Researcher: The target is a peptidylprolyl isomerase, an enzyme that speeds the cis-trans switching of peptide bonds preceding proline. The site is formed largely by loops, with some strand and helix residues, and the binder is an 82-residue minibinder.

Target sequence: MGLTIEIVAPGDGKTYPRAGDIVSIHYVGTLEDGTQFDSSYDRGRPFQVELGVGAVIKGWEEGVLKLSKGEKAILTIPPNLAYGDEGVPSLIPPNALLKFEMQLLEIHRPVS

Starting binder: MNEKIKKFLDSLEDFLETYDGSEPFPFAPYLEFKKRLKGMSKEEREEVLKELKEIKEKLDEDEEYKKLFVKVLIELVERLNQ

Predicted complex (target, then binder):
Amino acid sequence: MGLTIEIVAPGDGKTYPRAGDIVSIHYVGTLEDGTQFDSSYDRGRPFQVELGVGAVIKGWEEGVLKLSKGEKAILTIPPNLAYGDEGVPSLIPPNALLKFEMQLLEIHRPVS
Amino acid sequence: MNEKIKKFLDSLEDFLETYDGSEPFPFAPYLEFKKRLKGMSKEEREEVLKELKEIKEKLDEDEEYKKLFVKVLIELVERLNQ
């Protein structure tokens, strides 16, 4: 069982992030039963993160690279690409399959 | 206390100073701290556990969001050392 991606709305089909990029993403994360465990909308701002440095679960590292700028998708992430058999105490059960509805808003490539 | 533990605790203190509770749980910082904890020995994690409990005791009662984050780290360390 691996990562699956369901496209909800296509992006520009041209601009794709890569390791080292800083992306801005709005998302809602839910457990398999629909329980929301995280949302950037509840914080009122997109989540910004550098790809390829272990700042997000592996399913994000793999899945976000496949989205073009502006694309909205639902990622279904198996536990081995998420929080595994440990989960997150009190928040994510062991061996949880996670769903993220997300939209890739911006791609910021560091200037050297 | 070795340098790895000092750096971990310094990073945690810095994070807690900036964490304003605008999000229910800061999963990305959690992953960073989890990675560091998994890279420690059992003895190092036991030392961190003692320090985490002290940090939690010092947090104000109106900072429940910070207490939750530290509590989750405490539980993680206890599970890793099991």

Modeller: Every structure and binding outcome here is predicted, not measured. Each mutant is compared with the template, the best design so far, and a replacement is kept only if it improves on that template.

Researcher: Binder F27, in helix 2, lies against target F37, D38, V88, L91 and I92. Will the target be bound less tightly after F27L?

Modeller: Yes, less tightly, by prediction. No reliable binding arrangement emerges. Leucine may cover less surface than the ring while offering no polar interaction in return.

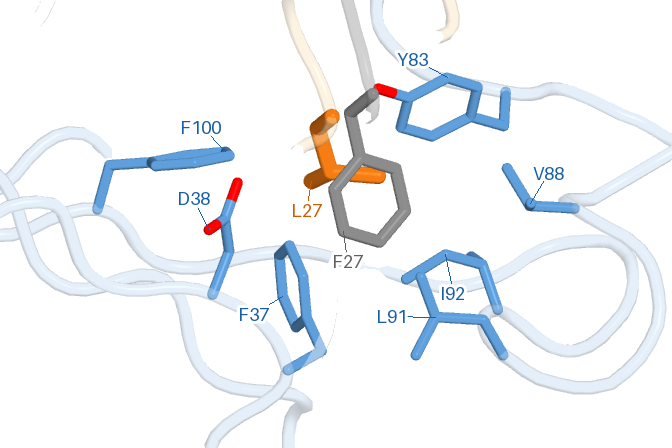
F27L, with the old side chain gray, the new one orange, and target residues including F37, V88 and L91 blue. Here and below, any dashes link polar atoms that lie close in one sampled model; only those that persist from model to model count as bonds in the text.

Researcher: Take that same ring on its mostly nonpolar patch. Does F27R give a stronger binder, a weaker binder or no change?

Modeller: A weaker binder is predicted, and its placement is uncertain. Arginine's charge is probably costly to bury there.

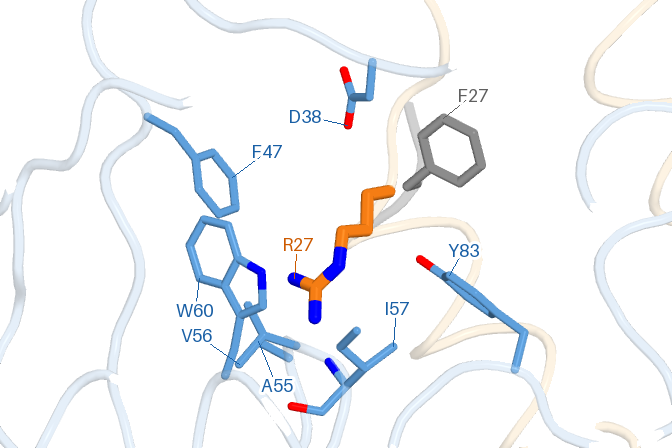
F27R laid onto the template's pose, near target D38, V56, I57 and W60.

Researcher: Again starting from F27 and its contacts around target F37 and L91, does F27Q make the binder less effective?

Modeller: No, it is predicted to be more effective, and it becomes the template. Q27 rests on target V56 and I57 and hydrogen-bonds to the I57 backbone. Binder P24 gains target Y27 and F47, and binder F25 gains target Y83, while binder L31 loses target V56. A neutral amide seems to suit this spot, satisfying a backbone group without burying a charge.

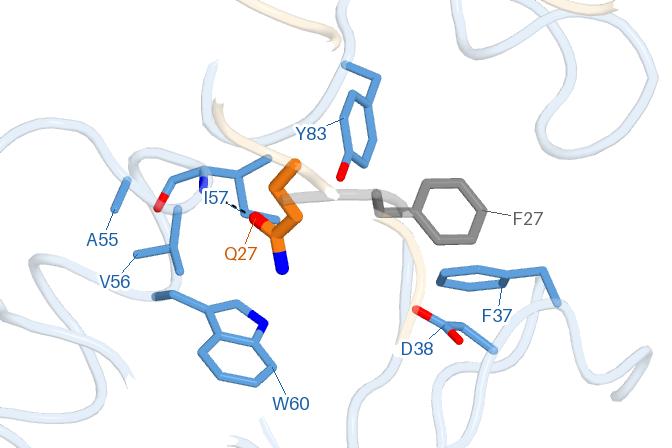
F27Q with target V56, I57, W60 and Y83.

Researcher: Binder K38, in helix 2, leans on target E86 and forms a salt bridge with it. Is binding impaired by K38R?

Modeller: Yes, predicted binding is impaired. R38 forms salt bridges with target D85 and E86, and binder E23 gains target F47. The lost packing against E86 might matter, but the contacts do not clearly explain the decline.

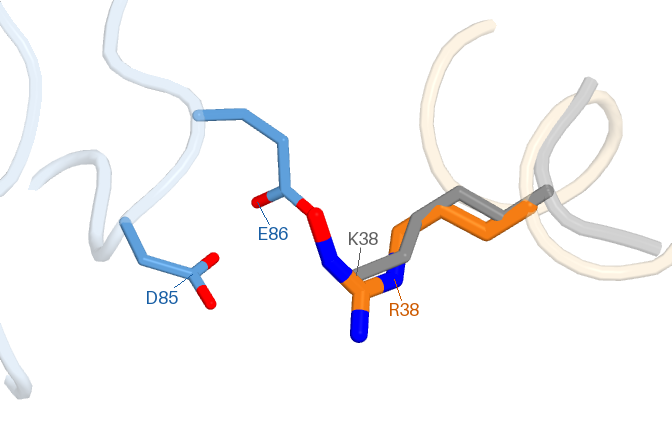
K38R with target D85 and E86.

Researcher: Binder R79, in helix 4, hydrogen-bonds to the backbone of target E86 and touches P89. Would you estimate that R79Y improves, impairs or maintains binding?

Modeller: The prediction is that it impairs binding, with no dependable model of the complex. A rigid aromatic side chain probably cannot reproduce arginine's bond to the backbone.

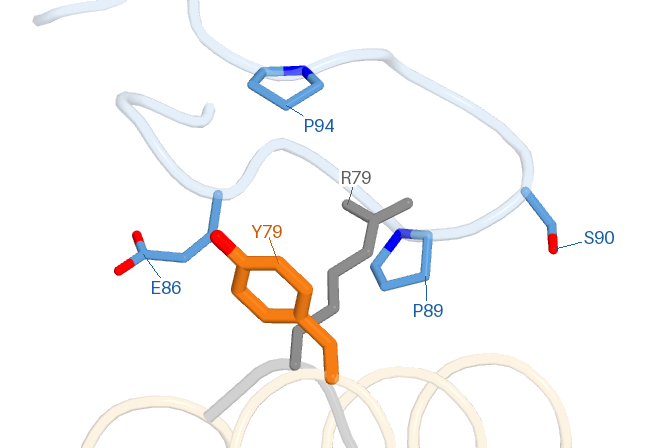
R79Y with target E86, P89, S90 and P94.

Researcher: Binder F25, in a loop, contacts target Y83, V88 and L91, and its backbone hydrogen-bonds to target D38. Imagine the template with only F25N changed. How would affinity compare?

Modeller: Predicted affinity is lower. N25 only grazes target D38 and F47. Binder P24 loses target Y27 and F47, and binder K34 its packing against target E86, although binder S22 and L31 pick up target R43 and V56, respectively. The small polar side chain likely leaves the loop without its hydrophobic anchor.

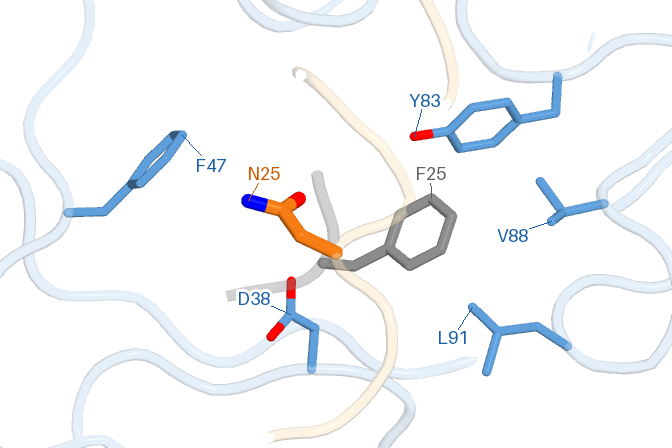
F25N with target D38, F47, Y83, V88 and L91.

Researcher: Binder A28, in helix 2, sits against target A55, and their backbones share a hydrogen bond. Will the target be held less tightly after A28L?

Modeller: Yes, far less tightly in the prediction, and the binder has no convincing placement. With the backbones so close, there is probably no room for leucine.

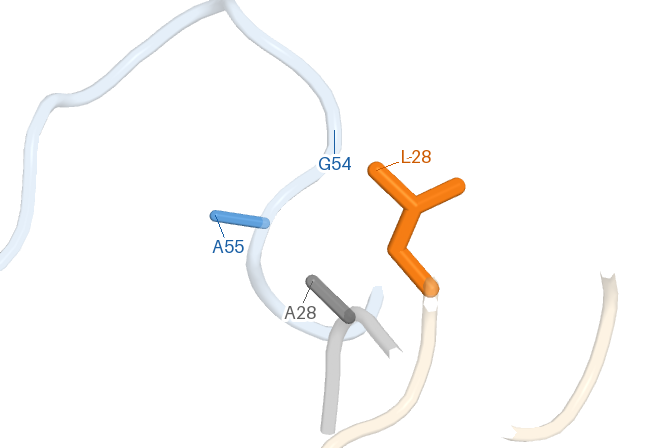
A28L with target G54 and A55.

Researcher: Binder L76, in helix 4, touches target E86 and P89. Where does L76V belong: stronger, weaker or unchanged?

Modeller: Much weaker, as computed. The complex is too uncertain to read contacts from. Valine is shorter and less favorable in a helix, so either reach or helix stability may suffer.

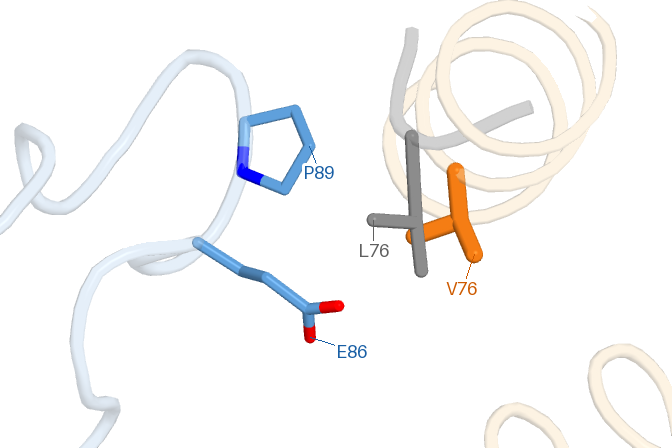
L76V with target E86 and P89.

Researcher: Back to binder F25, nestled among target Y83, V88 and L91. Does F25Y render the binder less effective?

Modeller: Yes, it is predicted to be far less effective, with no trustworthy bound structure. The added hydroxyl may be crowded or buried without a partner. Together with F25N, this suggests a preference for a wholly nonpolar ring.

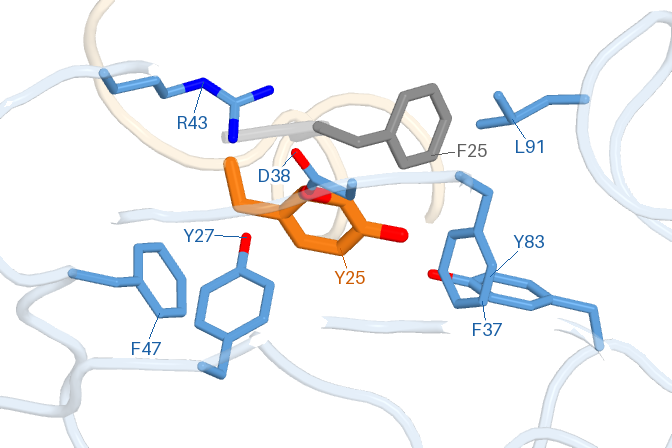
F25Y with target residues including F37, D38, Y83 and L91.

Researcher: Binder R79 reaches both the target's E86 backbone and P89. Does R79K impair binding?

Modeller: Yes, modelled binding is severely impaired, and the orientation is unresolved. Positive charge alone appears insufficient. Both lysine and tyrosine lack arginine's flat guanidinium group, which may be what lets it bond and pack at once.

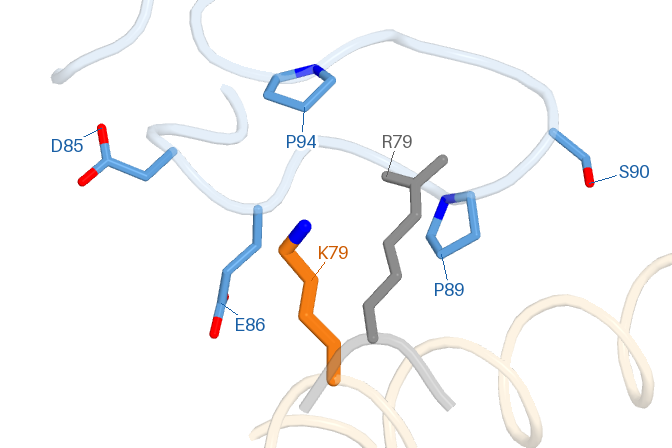
R79K with target D85, E86, P89 and S90.

Researcher: Binder K34, in helix 2, lies against target E86, forms a salt bridge with it and hydrogen-bonds to the target's Y83 backbone. What is your estimate for K34E: improved, impaired or maintained?

Modeller: Binding is expected to be greatly impaired. No clear docking emerges, but glutamate would likely repel E86 and could not donate that hydrogen bond.

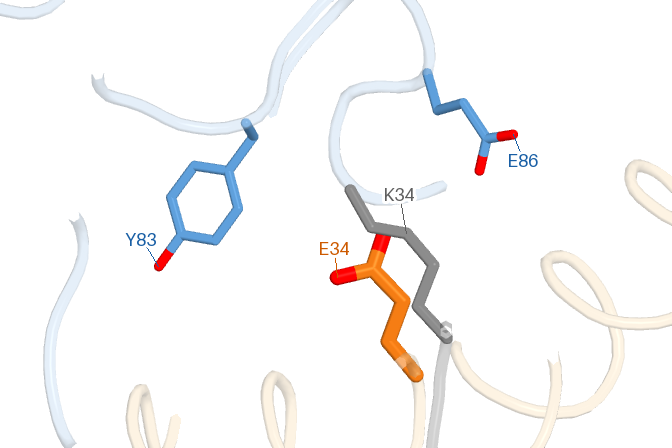
K34E with target Y83 and E86.

Researcher: Binder E23, in the loop, hydrogen-bonds through its backbone to target R43. How would a mutant differing only by E23H compare in affinity?

Modeller: Its predicted affinity is lower than the template's, and its contacts cannot be assigned with confidence. A backbone bond does not explain a side-chain preference, though losing negative charge near the target's arginine might.

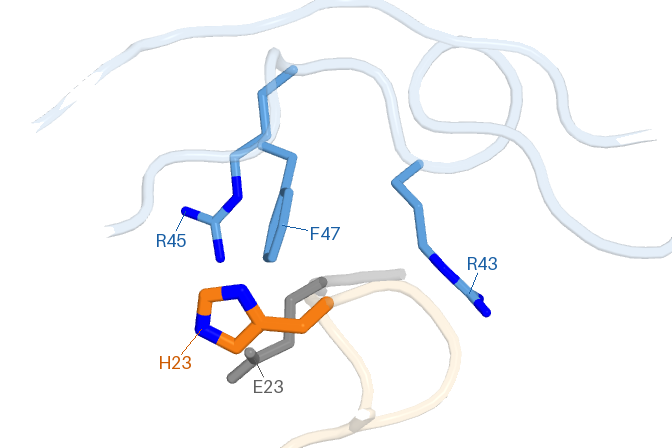
E23H with target R43, R45 and F47.

Researcher: Its loop neighbor, binder P24, rests on target Y27, S40 and F47. Will binding be less tight after P24G?

Modeller: No, it is predicted to be tighter, so P24G joins F27Q in the template. G24 only brushes target D38 and R43, but binder E23 gains a salt bridge to target R45 and contact with F47. Glycine's flexibility may let the loop settle so that its neighbor engages better.

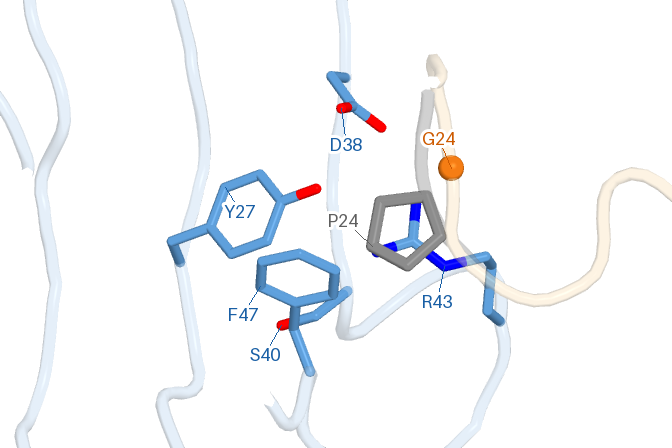
P24G with target Y27, D38, S40, R43 and F47.

Researcher: In this template, binder A28 touches target A55 without the backbone hydrogen bond. Would you class A28G as stronger, weaker or unchanged?

Modeller: A far stronger binder by prediction, and the new template. G28 makes the backbone-to-backbone bond with target A55, while binder V72 loses contact with target V88. Removing the methyl group probably lets the chains approach closely, which also fits the result with bulky leucine.

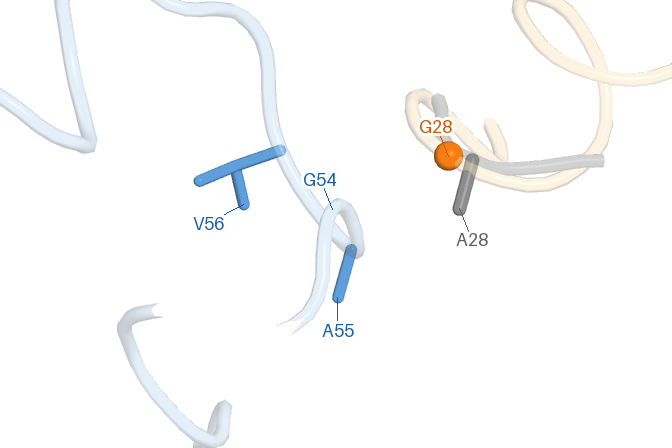
A28G with target G54, A55 and V56.

Researcher: Binder K7, in helix 1, has no persistent contact with the target. Does K7E make the binder less effective?

Modeller: No, it is predicted to be about equally effective, so the template keeps K7. E7 makes no lasting contact either, which is presumably why reversing the charge matters little.

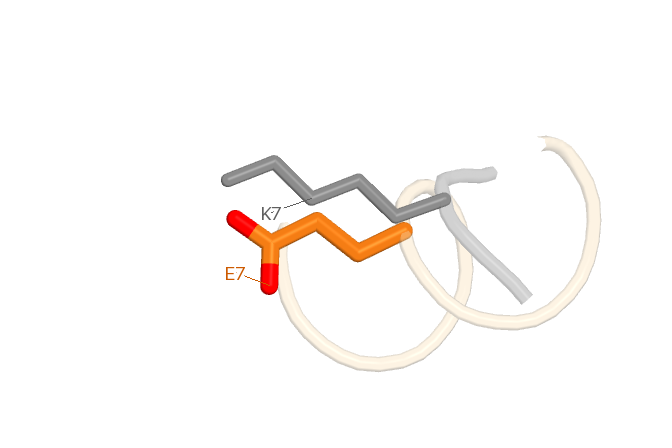
K7E, with no target residue close enough to be drawn.

Researcher: Binder L76 now touches just E86 on the target. Is binding impaired by L76R?

Modeller: Yes, heavily, according to the prediction. R76 contacts target E86 and P89 and hydrogen-bonds to the E86 backbone. However, binder K34 loses its bond to target Y83 and its packing against E86, and binder S22 loses its backbone bond to target R45. Arginine may disturb more valuable interactions than it adds. Given the valine result too, leucine's size and shape seem to fit here.

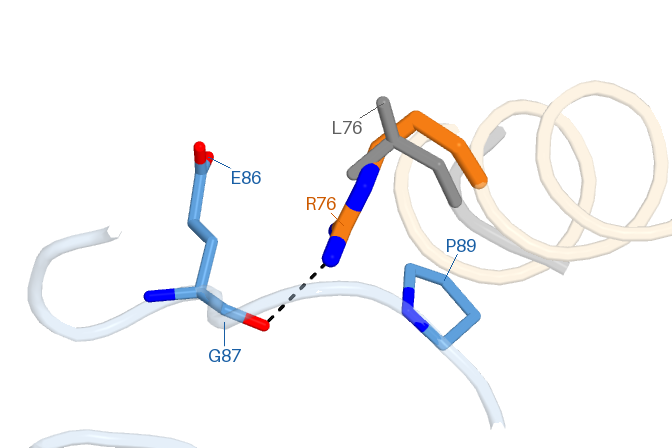
L76R with target E86, G87 and P89.

Researcher: Which design comes out best overall?

Modeller: The one carrying F27Q, P24G and A28G. It is predicted to bind far better than the starting binder, and its interface is modelled with confidence.

Final binder: MNEKIKKFLDSLEDFLETYDGSEGFPQGPYLEFKKRLKGMSKEEREEVLKELKEIKEKLDEDEEYKKLFVKVLIELVERLNQ

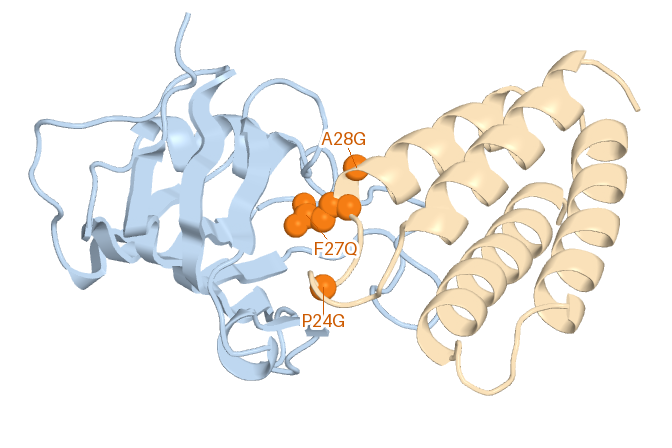
The whole final complex, with the target pale blue, the binder pale orange, and the replacements P24G, F27Q and A28G marked by orange spheres.

Researcher: What does this target want from a binder?

Modeller: The predictions favor a nonpolar ring at binder position 25, against target Y83, V88 and L91, and a neutral amide at 27, bonding to the target's I57 backbone. They favor glycine at binder 24 and 28, probably for loop freedom and a close approach to target A55. Around target E86, they favor binder lysines at 34 and 38 for salt bridges, leucine at 76 for packing and arginine at 79 for the backbone bond. Binder S22, Y30, L31, E75 and L80 also line the modelled interface, though their preferences are untested.

The predictions argue against bulk at binder 28, polar groups at 25, leucine or arginine at 27, histidine at 23, negative charge at 34, arginine at 76 and tyrosine at 79. Even the conservative replacements K38R, L76V and R79K fare worse, so keeping a residue's charge or hydrophobicity seems not to be enough where its shape also matters.